Designing a minibinder against allophanate hydrolase 2 subunit 2

The site on allophanate hydrolase 2 subunit 2, from Flavobacteriaceae, poses a mixed chemical problem. Prolines, an isoleucine and a tyrosine offer nonpolar surface, but they lie among threonines, a glutamine and charges of both signs, many of them on loops. A binder has to cover the nonpolar patches without leaving the polar groups cut off from water and short of partners.

Target sequence: MEVYVGPEFENLTDAQQKKLLSIRFTISNNNSRMGYQLNENFQNNLEAIITGPVIPGTVQLTPSGKLIVLMRDCQTTGGYPRVLQLSETAINSLSQKYTGQAISFKLSK

Starting minibinder, 78 residues: QRSELSDEEIYERYAEGSELGRELLREAPSVTRAEFIEFARQFLRMIDEGGLENMSEKSFRKYFAWIFRIFVKYKEAQ

Folding the sequences together gives this model.
């Protein structure tokens, strides 16, 4: 999945940034046009943000370690760190995937 | 509501009259006046519809810049 950095990506440590871009994630049963939750827990030290705008393709990372990729019918606001943003092609590709399929994030060149 | 401002008012406030807007347009010379105005109007609608009108000026600038840069990347990838 081709991605750009989100506004809170810089708040991750260098090691966490590298892991986020190297781990093979799997799509959980919690997937819909609202969003795709990933199975793998991602340890971090981020705090909740003051509610801000989110768009389709925004990757949220909760302080508890849940990764959520927002999709076409997503909400317009959220209180979780936004660590990545999917490219438009990656959003379309993800929408065709289902539970148990693997994905990884790759920074756009 | 700021999303109801005229094209001229939007461009003055968010492009020409804004240090951030001038910086963003310098970074993205491919973005036309009309494209910037449409982007800014849609961003303002998102703020209004999301109930975010009490957002700090610092947060507004951060999120405006972030989403603008995504818009540019989506435009340039086509």
């Amino acid at each position: 999945m081709e991605v750009y950095v989100g506004p809170e990506f810089e708040n991750l440590t260098d090691a966490q940034q590298k892991k986020l871009l190297s781990i093979r994630f799997t799509i959980s049963n919690n997937n819909s046009r609202m969003g795709y939750q990933l199975n793998e827990n991602f340890q971090n030290n981020l705090e909740a943000i003051i509610t801000g705008p989110v768009i389709p393709g925004t990757v949220q990372l909760t302080p508890s370690g849940k990764l959520i990729v927002l999709m076409r019918d997503c909400q317009t606001t959220g209180g979780y760190p936004r660590v990545l943003q999917l490219s438009e092609t990656a959003i379309n590709s993800l929408s065709q995937k289902y539970t148990g399929q693997a994905i990884s994030f790759k920074l756009s060149k | 509501q700021r999303s109801e401002l005229s094209d001229e008012e939007i461009y003055e406030r968010y492009a020409e009259g804004s240090e951030l807007g001038r910086e963003l347009l310098r970074e993205a010379p491919s973005v036309t006046r009309a494209e910037f105005i449409e982007f800014a109007r849609q961003f303002l609608r998102m703020i209004d519809e999301g109930g975010l009108e009490n957002m700090s000026e610092k947060s507004f600038r951060k999120y405006f810049a972030w989403i603008f840069r995504i818009f540019v990347k989506y435009k340039e990838a086509q």

All structures and outcomes described here come from computation, not from experiment. The starting binder meets the target mainly through helix 4, with further contacts from M46 in helix 3 and L52 in the loop between those helices. Each mutant is made from, and compared with, the working design, meaning the best design up to that point.

1. The binder bearing E4N is predicted to engage the target about as tightly as the starting design does. Binder position 4 lies in a loop near the N-terminus, where neither glutamate nor asparagine keeps a lasting contact with the target. Removing the charge therefore seems to matter little, and the edit is not kept.

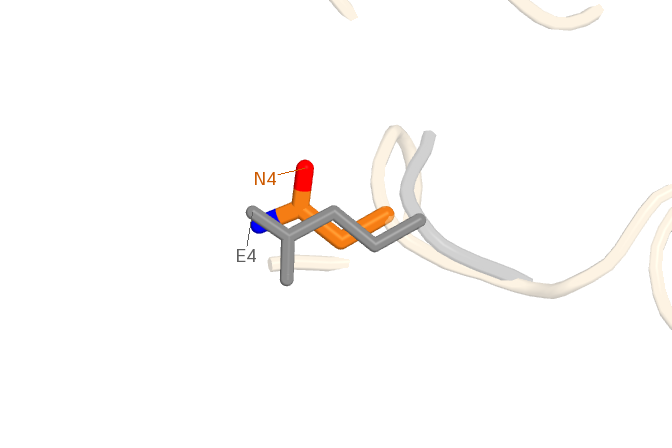
Binder edit E4N, with the old side chain gray and the new one orange; target residues, blue in close-ups, are too distant to be drawn here. Only one of the repeated predictions is pictured each time, with dashes for its possible hydrogen bonds; the text follows the consensus of the predictions, so the two can differ.

2. M46A, Y63W and I70Q together bring a large predicted loss of affinity. In the working design, binder M46 rests on target P53 and I55, binder Y63 covers target G52, P53 and R82, and binder I70 meets target Y4 and Q85. The mutant cannot be placed reliably on the target. It trims one nonpolar side chain, enlarges a ring and makes another side chain polar, any of which could be responsible. The starting design stays.

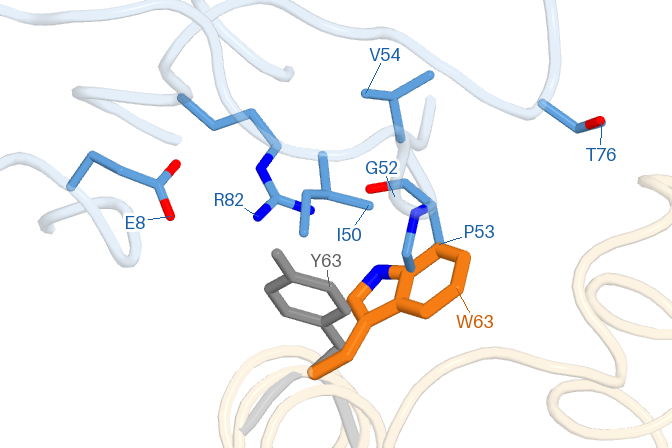
Binder edit Y63W, with the mutant laid onto the earlier design's pose, near target E8, G52, P53 and R82.

3. The mutant with L52K, K73S and Y74R is expected to bind far less tightly than the working design. Binder L52 originally lies against target T51, G52, P53 and T77, while binder K73 and Y74 both touch target Y4. The binder tyrosine also hydrogen bonds to target Q85 and the backbone of target L86. No dependable bound arrangement emerges for the mutant, and it is dropped. Putting positive charges at two packed positions is a plausible cause, though the edits are not separated.

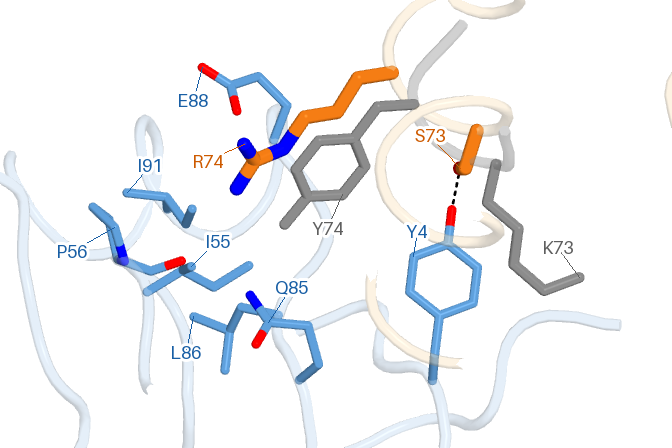
Binder edits Y74R and K73S, with target Y4, Q85, L86 and E88 among the residues drawn.

4. Carrying L52Y, I67A and Q78M, the modelled complex appears much less stable than that of the working design. The edits put a ring in place of the binder's loop leucine, shorten a helix 4 side chain that touches target P53, and replace a terminal glutamine that only grazes target E88. Crowding at binder position 52 or lost packing at 67 could explain the result, but the mutant's placement is too uncertain to tell. None of the edits is kept.

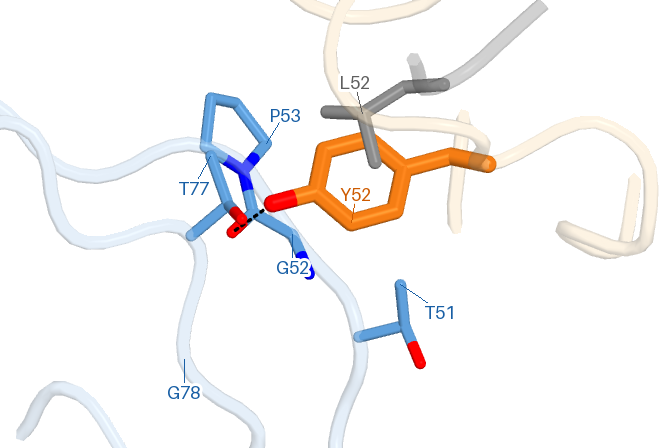
Binder edit L52Y beside target T51, G52, P53, T77 and G78.

5. With Y63A, the binder is improved in predicted binding relative to the working design. Binder Y63, in helix 4, lies against target G52, P53 and R82 and hydrogen bonds to that arginine, whereas alanine retains only the P53 contact. The contacts alone do not explain the gain. One inference is that the ring is too bulky for this spot and costs more than its interactions return. Y63A is carried forward.

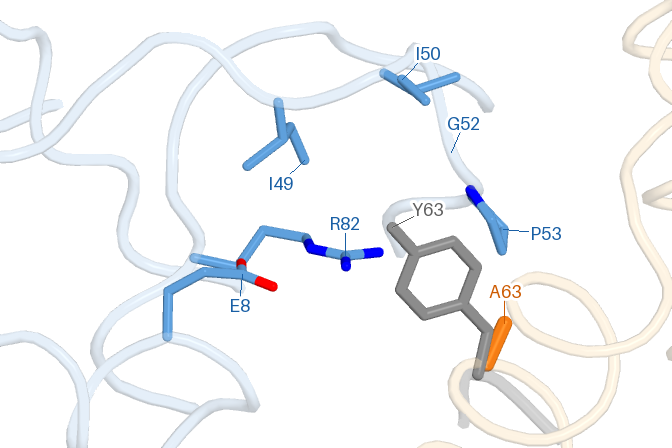
Binder edit Y63A, shown with target residues including E8, G52, P53 and R82.

6. In computed binding, the mutant with L52V, K62F and A63I underperforms the working design by a wide margin. Binder K62, in helix 4, touches target P7 and forms a salt bridge with target E8, although it also sits near the like charge of target R82. Phenylalanine cannot form that bridge, valine shortens the binder's loop side chain, and isoleucine returns bulk to position 63. With no trustworthy model of the bound mutant, their shares of the loss are unknown. The working design is unchanged.

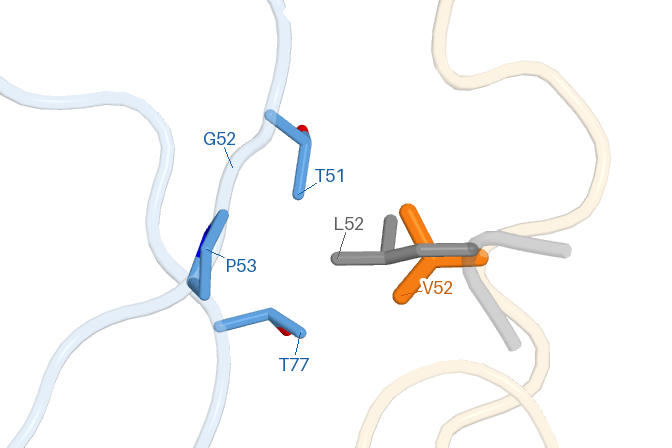
Binder edit L52V, with the mutant superimposed on the earlier design's pose, next to target T51, G52, P53 and T77.

7. The binder bearing I67L is predicted to engage the target more tightly than the working design does. Isoleucine at this helix 4 position reaches only target P53, while leucine reaches both P53 and I55. The two side chains are the same size, so the gain probably comes from shape: branching farther from the backbone lets leucine cover more of the nonpolar patch. I67L joins Y63A in the working design.

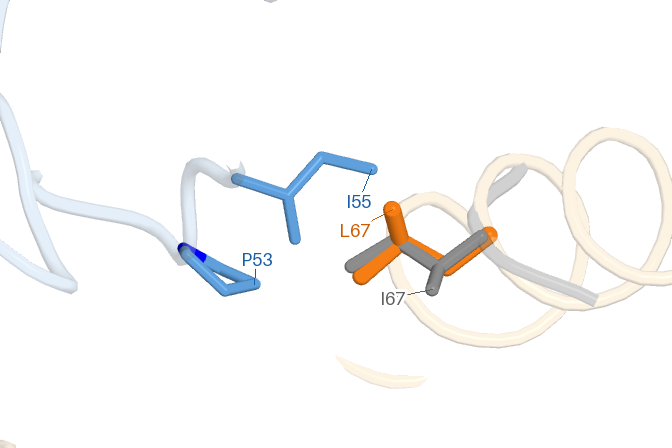
Binder edit I67L with target P53 and I55.

8. E4N, M46V and A63D together bring a predicted gain in affinity. Binder position 4 still has no lasting target contact. Binder V46 keeps the methionine's contact with target P53 but exchanges target I55 for T76. Binder D63 remains on target P53 and adds a salt bridge to target R82, and binder W66 gains a contact with target Q85. Pairing a short acidic side chain with the arginine is an attractive explanation, but this mutant does not isolate it. All three edits are carried forward.

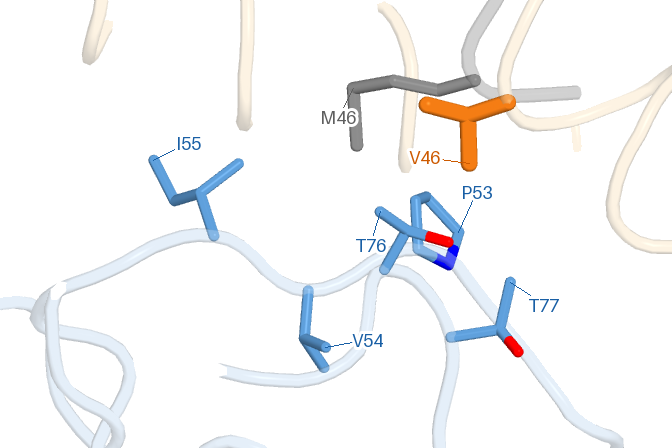
Binder edit M46V among target P53, V54, I55, T76 and T77.

9. Taken alone, Y74H is expected to make the binder hold the target less tightly than the working design does. Binder Y74, late in helix 4, lies against target Y4, S87 and E88 and hydrogen bonds to target Q85 and the L86 backbone. Histidine keeps only the E88 contact. Its shorter side chain apparently cannot reach the partners that the tyrosine ring and hydroxyl serve, and tyrosine is retained.

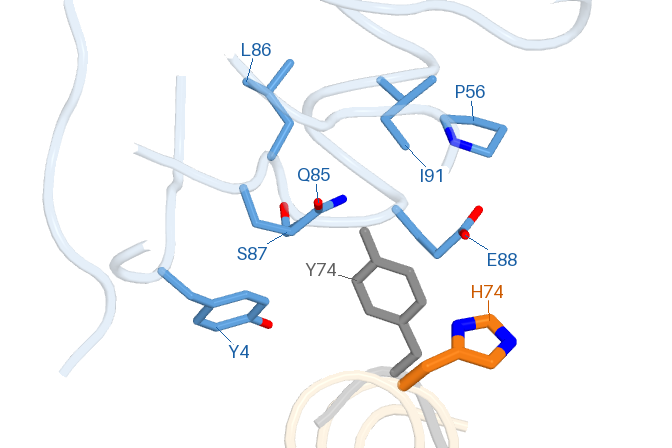
Binder edit Y74H, with target Y4, Q85, L86, S87 and E88 among the surrounding residues.

10. Carrying D63W, the modelled complex appears less stable than that of the working design. Tryptophan spreads over target T51, G52, P53 and R82 but gives up the salt bridge to R82. Binder K62 also switches its salt bridge from target E8 to E10, and binder W66 leaves target Q85. As with the original tyrosine, a large ring here touches more of the target yet fares worse, perhaps because it displaces its neighbours. Aspartate stays.

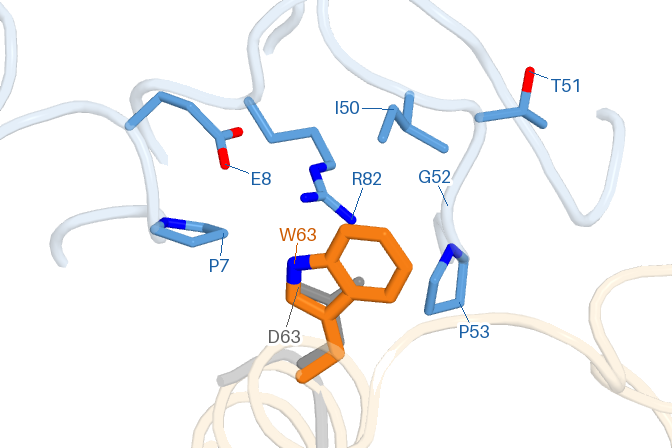
Binder edit D63W, drawn with target residues including E8, T51, G52, P53 and R82.

11. With G50L, the binder is severely impaired in predicted binding relative to the working design. Binder G50, in helix 3, only brushes target T77. Leucine presses against target T76 and T77, while binder V46 loses its contact with T76. There may be too little room for a large side chain beside this target loop, or the end of the helix may need the backbone freedom of glycine. The edit is discarded.

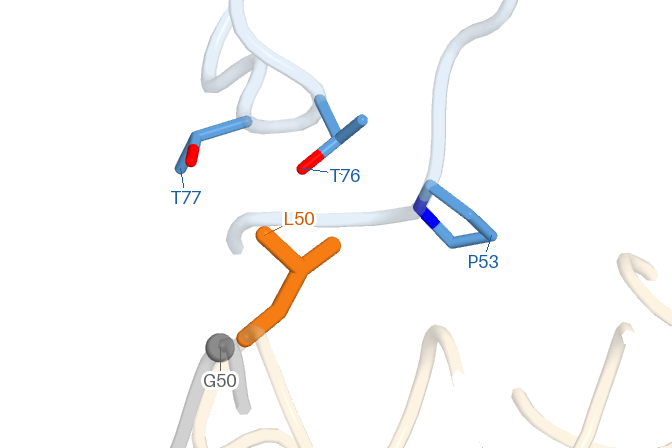
Binder edit G50L next to target P53, T76 and T77.

12. The computed binding of the K73Y mutant roughly parallels that of the working design. Lysine and tyrosine at this helix 4 position both lean on target Y4, suggesting that a ring adds little to what the lysine's carbon chain supplies. Binder D63 also comes near the like charge of target E8, with no evident net effect. Lysine is kept.

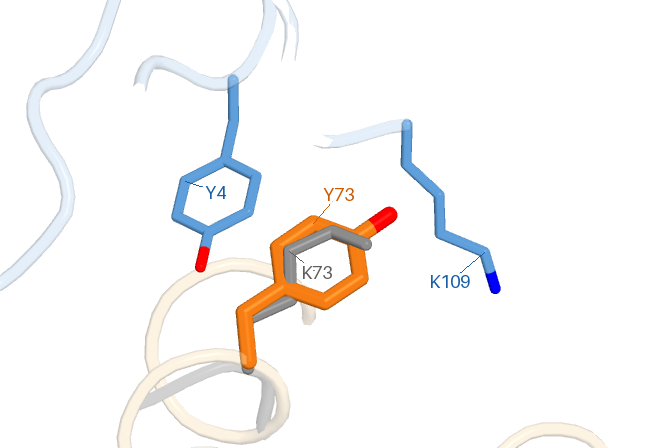
Binder edit K73Y with target Y4 and K109.

13. The binder bearing I70V is predicted to engage the target about as tightly as the working design does. Valine, one carbon smaller, preserves the contact from helix 4 to target Q85 but no longer reaches target Y4. That contact seems dispensable, possibly because binder K73 and Y74 still cover the same ring. The working design retains isoleucine.

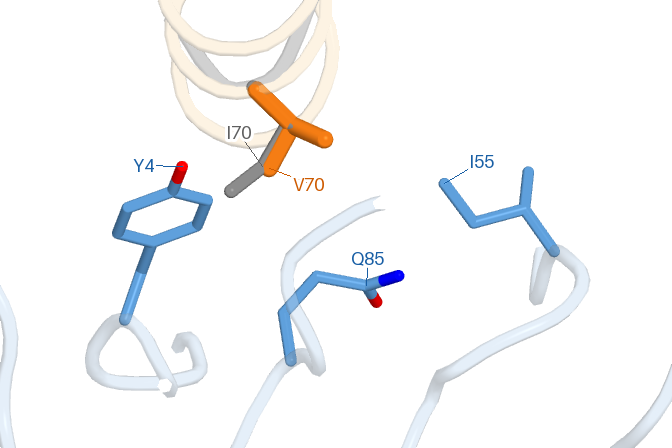
Binder edit I70V near target Y4, I55 and Q85.

14. N4R, V46M and L67I together bring a predicted loss of affinity. Binder R4, like the asparagine before it, makes no persistent target contact. Binder M46 moves from target T76 back to I55, and binder I67 loses I55, while both stay on target P53. Undoing the favourable I67L edit could account for the loss by itself, so the result does not establish whether valine or methionine better suits binder position 46. The mutant is set aside.

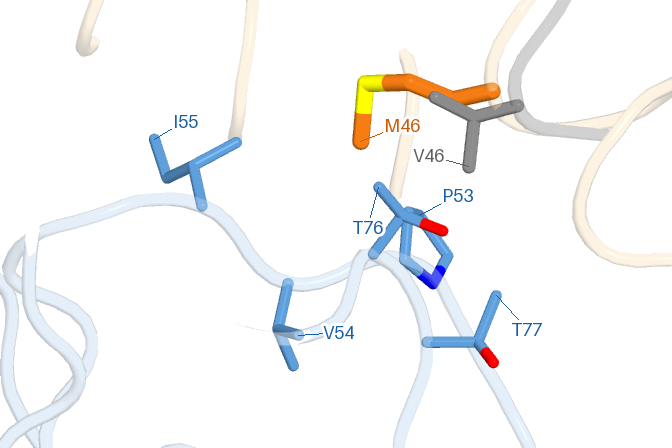
Binder edit V46M among target P53, V54, I55, T76 and T77.

15. On its own, D63S is expected to leave binding about as tight as in the working design. Serine stays against target P53 and replaces the salt bridge to target R82 with a hydrogen bond, while binder F43 gains a contact with P53. A negative charge thus appears unnecessary here when a small polar side chain can still meet the arginine. Aspartate remains in the working design.

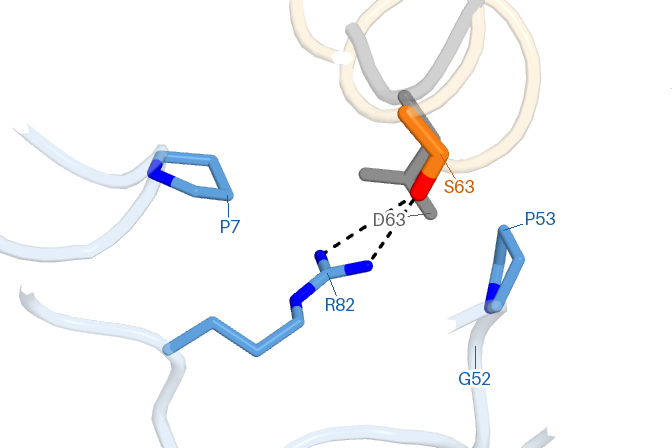
Binder edit D63S with target P7, G52, P53 and R82.

16. Carrying G50Y, Y74F and Q78N, the modelled complex appears far less stable than that of the working design. Binder Y50 contacts target T76 and T77 and hydrogen bonds to T76. Binder F74 keeps the tyrosine's packing but loses its hydrogen bonds to target Q85 and L86, and binder N78 loses the faint touch on target E88. Elsewhere, binder L52 leaves target G52, and binder W66 trades its contact with target Q85 for a hydrogen bond to the backbone of target V5. Bulk at binder position 50 is a likely cause, given G50L, and the missing hydroxyl may add to it. No edit is kept.

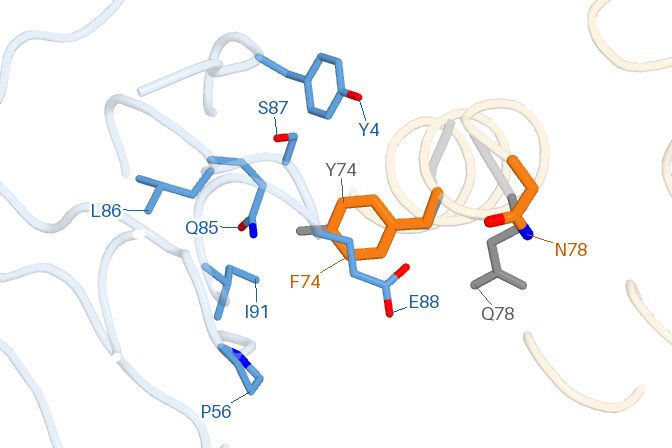
Binder edits Y74F and Q78N, shown with target residues including Y4, Q85, L86, S87 and E88.

17. With L67M, K73I and Q78L, the binder is greatly impaired in predicted binding relative to the working design. Binder M67 touches target P53 but misses I55, binder I73 stays on target Y4, and binder L78 has no lasting contact. Binder Y74 loses target Y4, while binder F43 gains target P53. The lost packing on target I55 and Y4 may contribute, but these modest shifts do not fully explain so large a drop. The working design stands.

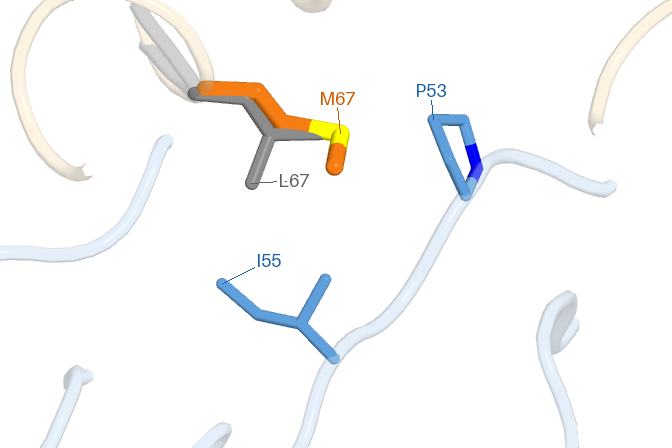
Binder edit L67M with target P53 and I55.

The best design overall is mutant 8, which differs from the start by E4N, M46V, Y63D and I67L. It is predicted to bind far better than the starting design, and its interface is modelled with confidence.

Final sequence: QRSNLSDEEIYERYAEGSELGRELLREAPSVTRAEFIEFARQFLRVIDEGGLENMSEKSFRKDFAWLFRIFVKYKEAQ

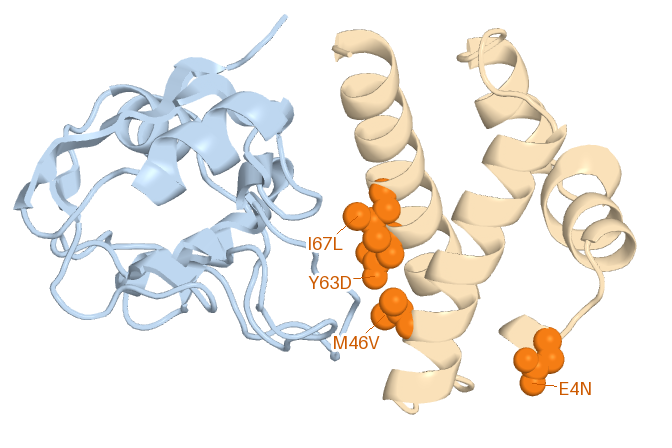
The whole final complex, with the target pale blue, the binder pale orange and the side chains that differ from the start as orange spheres.

The predictions favor a binder whose helix 4 carries most of the interface and whose nonpolar side chains gather around target P53. Leucine at binder position 67 spans target P53 and I55, supported by binder V46 on target P53 and T76 and binder L52 on target T51, G52 and T77, although the last two are never edited alone. Binder position 63 does best with a small side chain, and aspartate and serine serve about equally as partners for target R82. At binder position 74 the predictions favor tyrosine, which combines ring packing with hydrogen bonds to target Q85 and the L86 backbone. Binder K62 pairs with target E8, and binder W66 covers target G6, P7, R82 and Q85, but their individual worth is untested.

Binder positions 4, 70 and 73 tolerate the single edits tried there. The changes to avoid, according to the predictions, are a large ring at binder position 63, a bulky replacement for G50, histidine in place of Y74, and a side chain at 67 that falls short of target I55.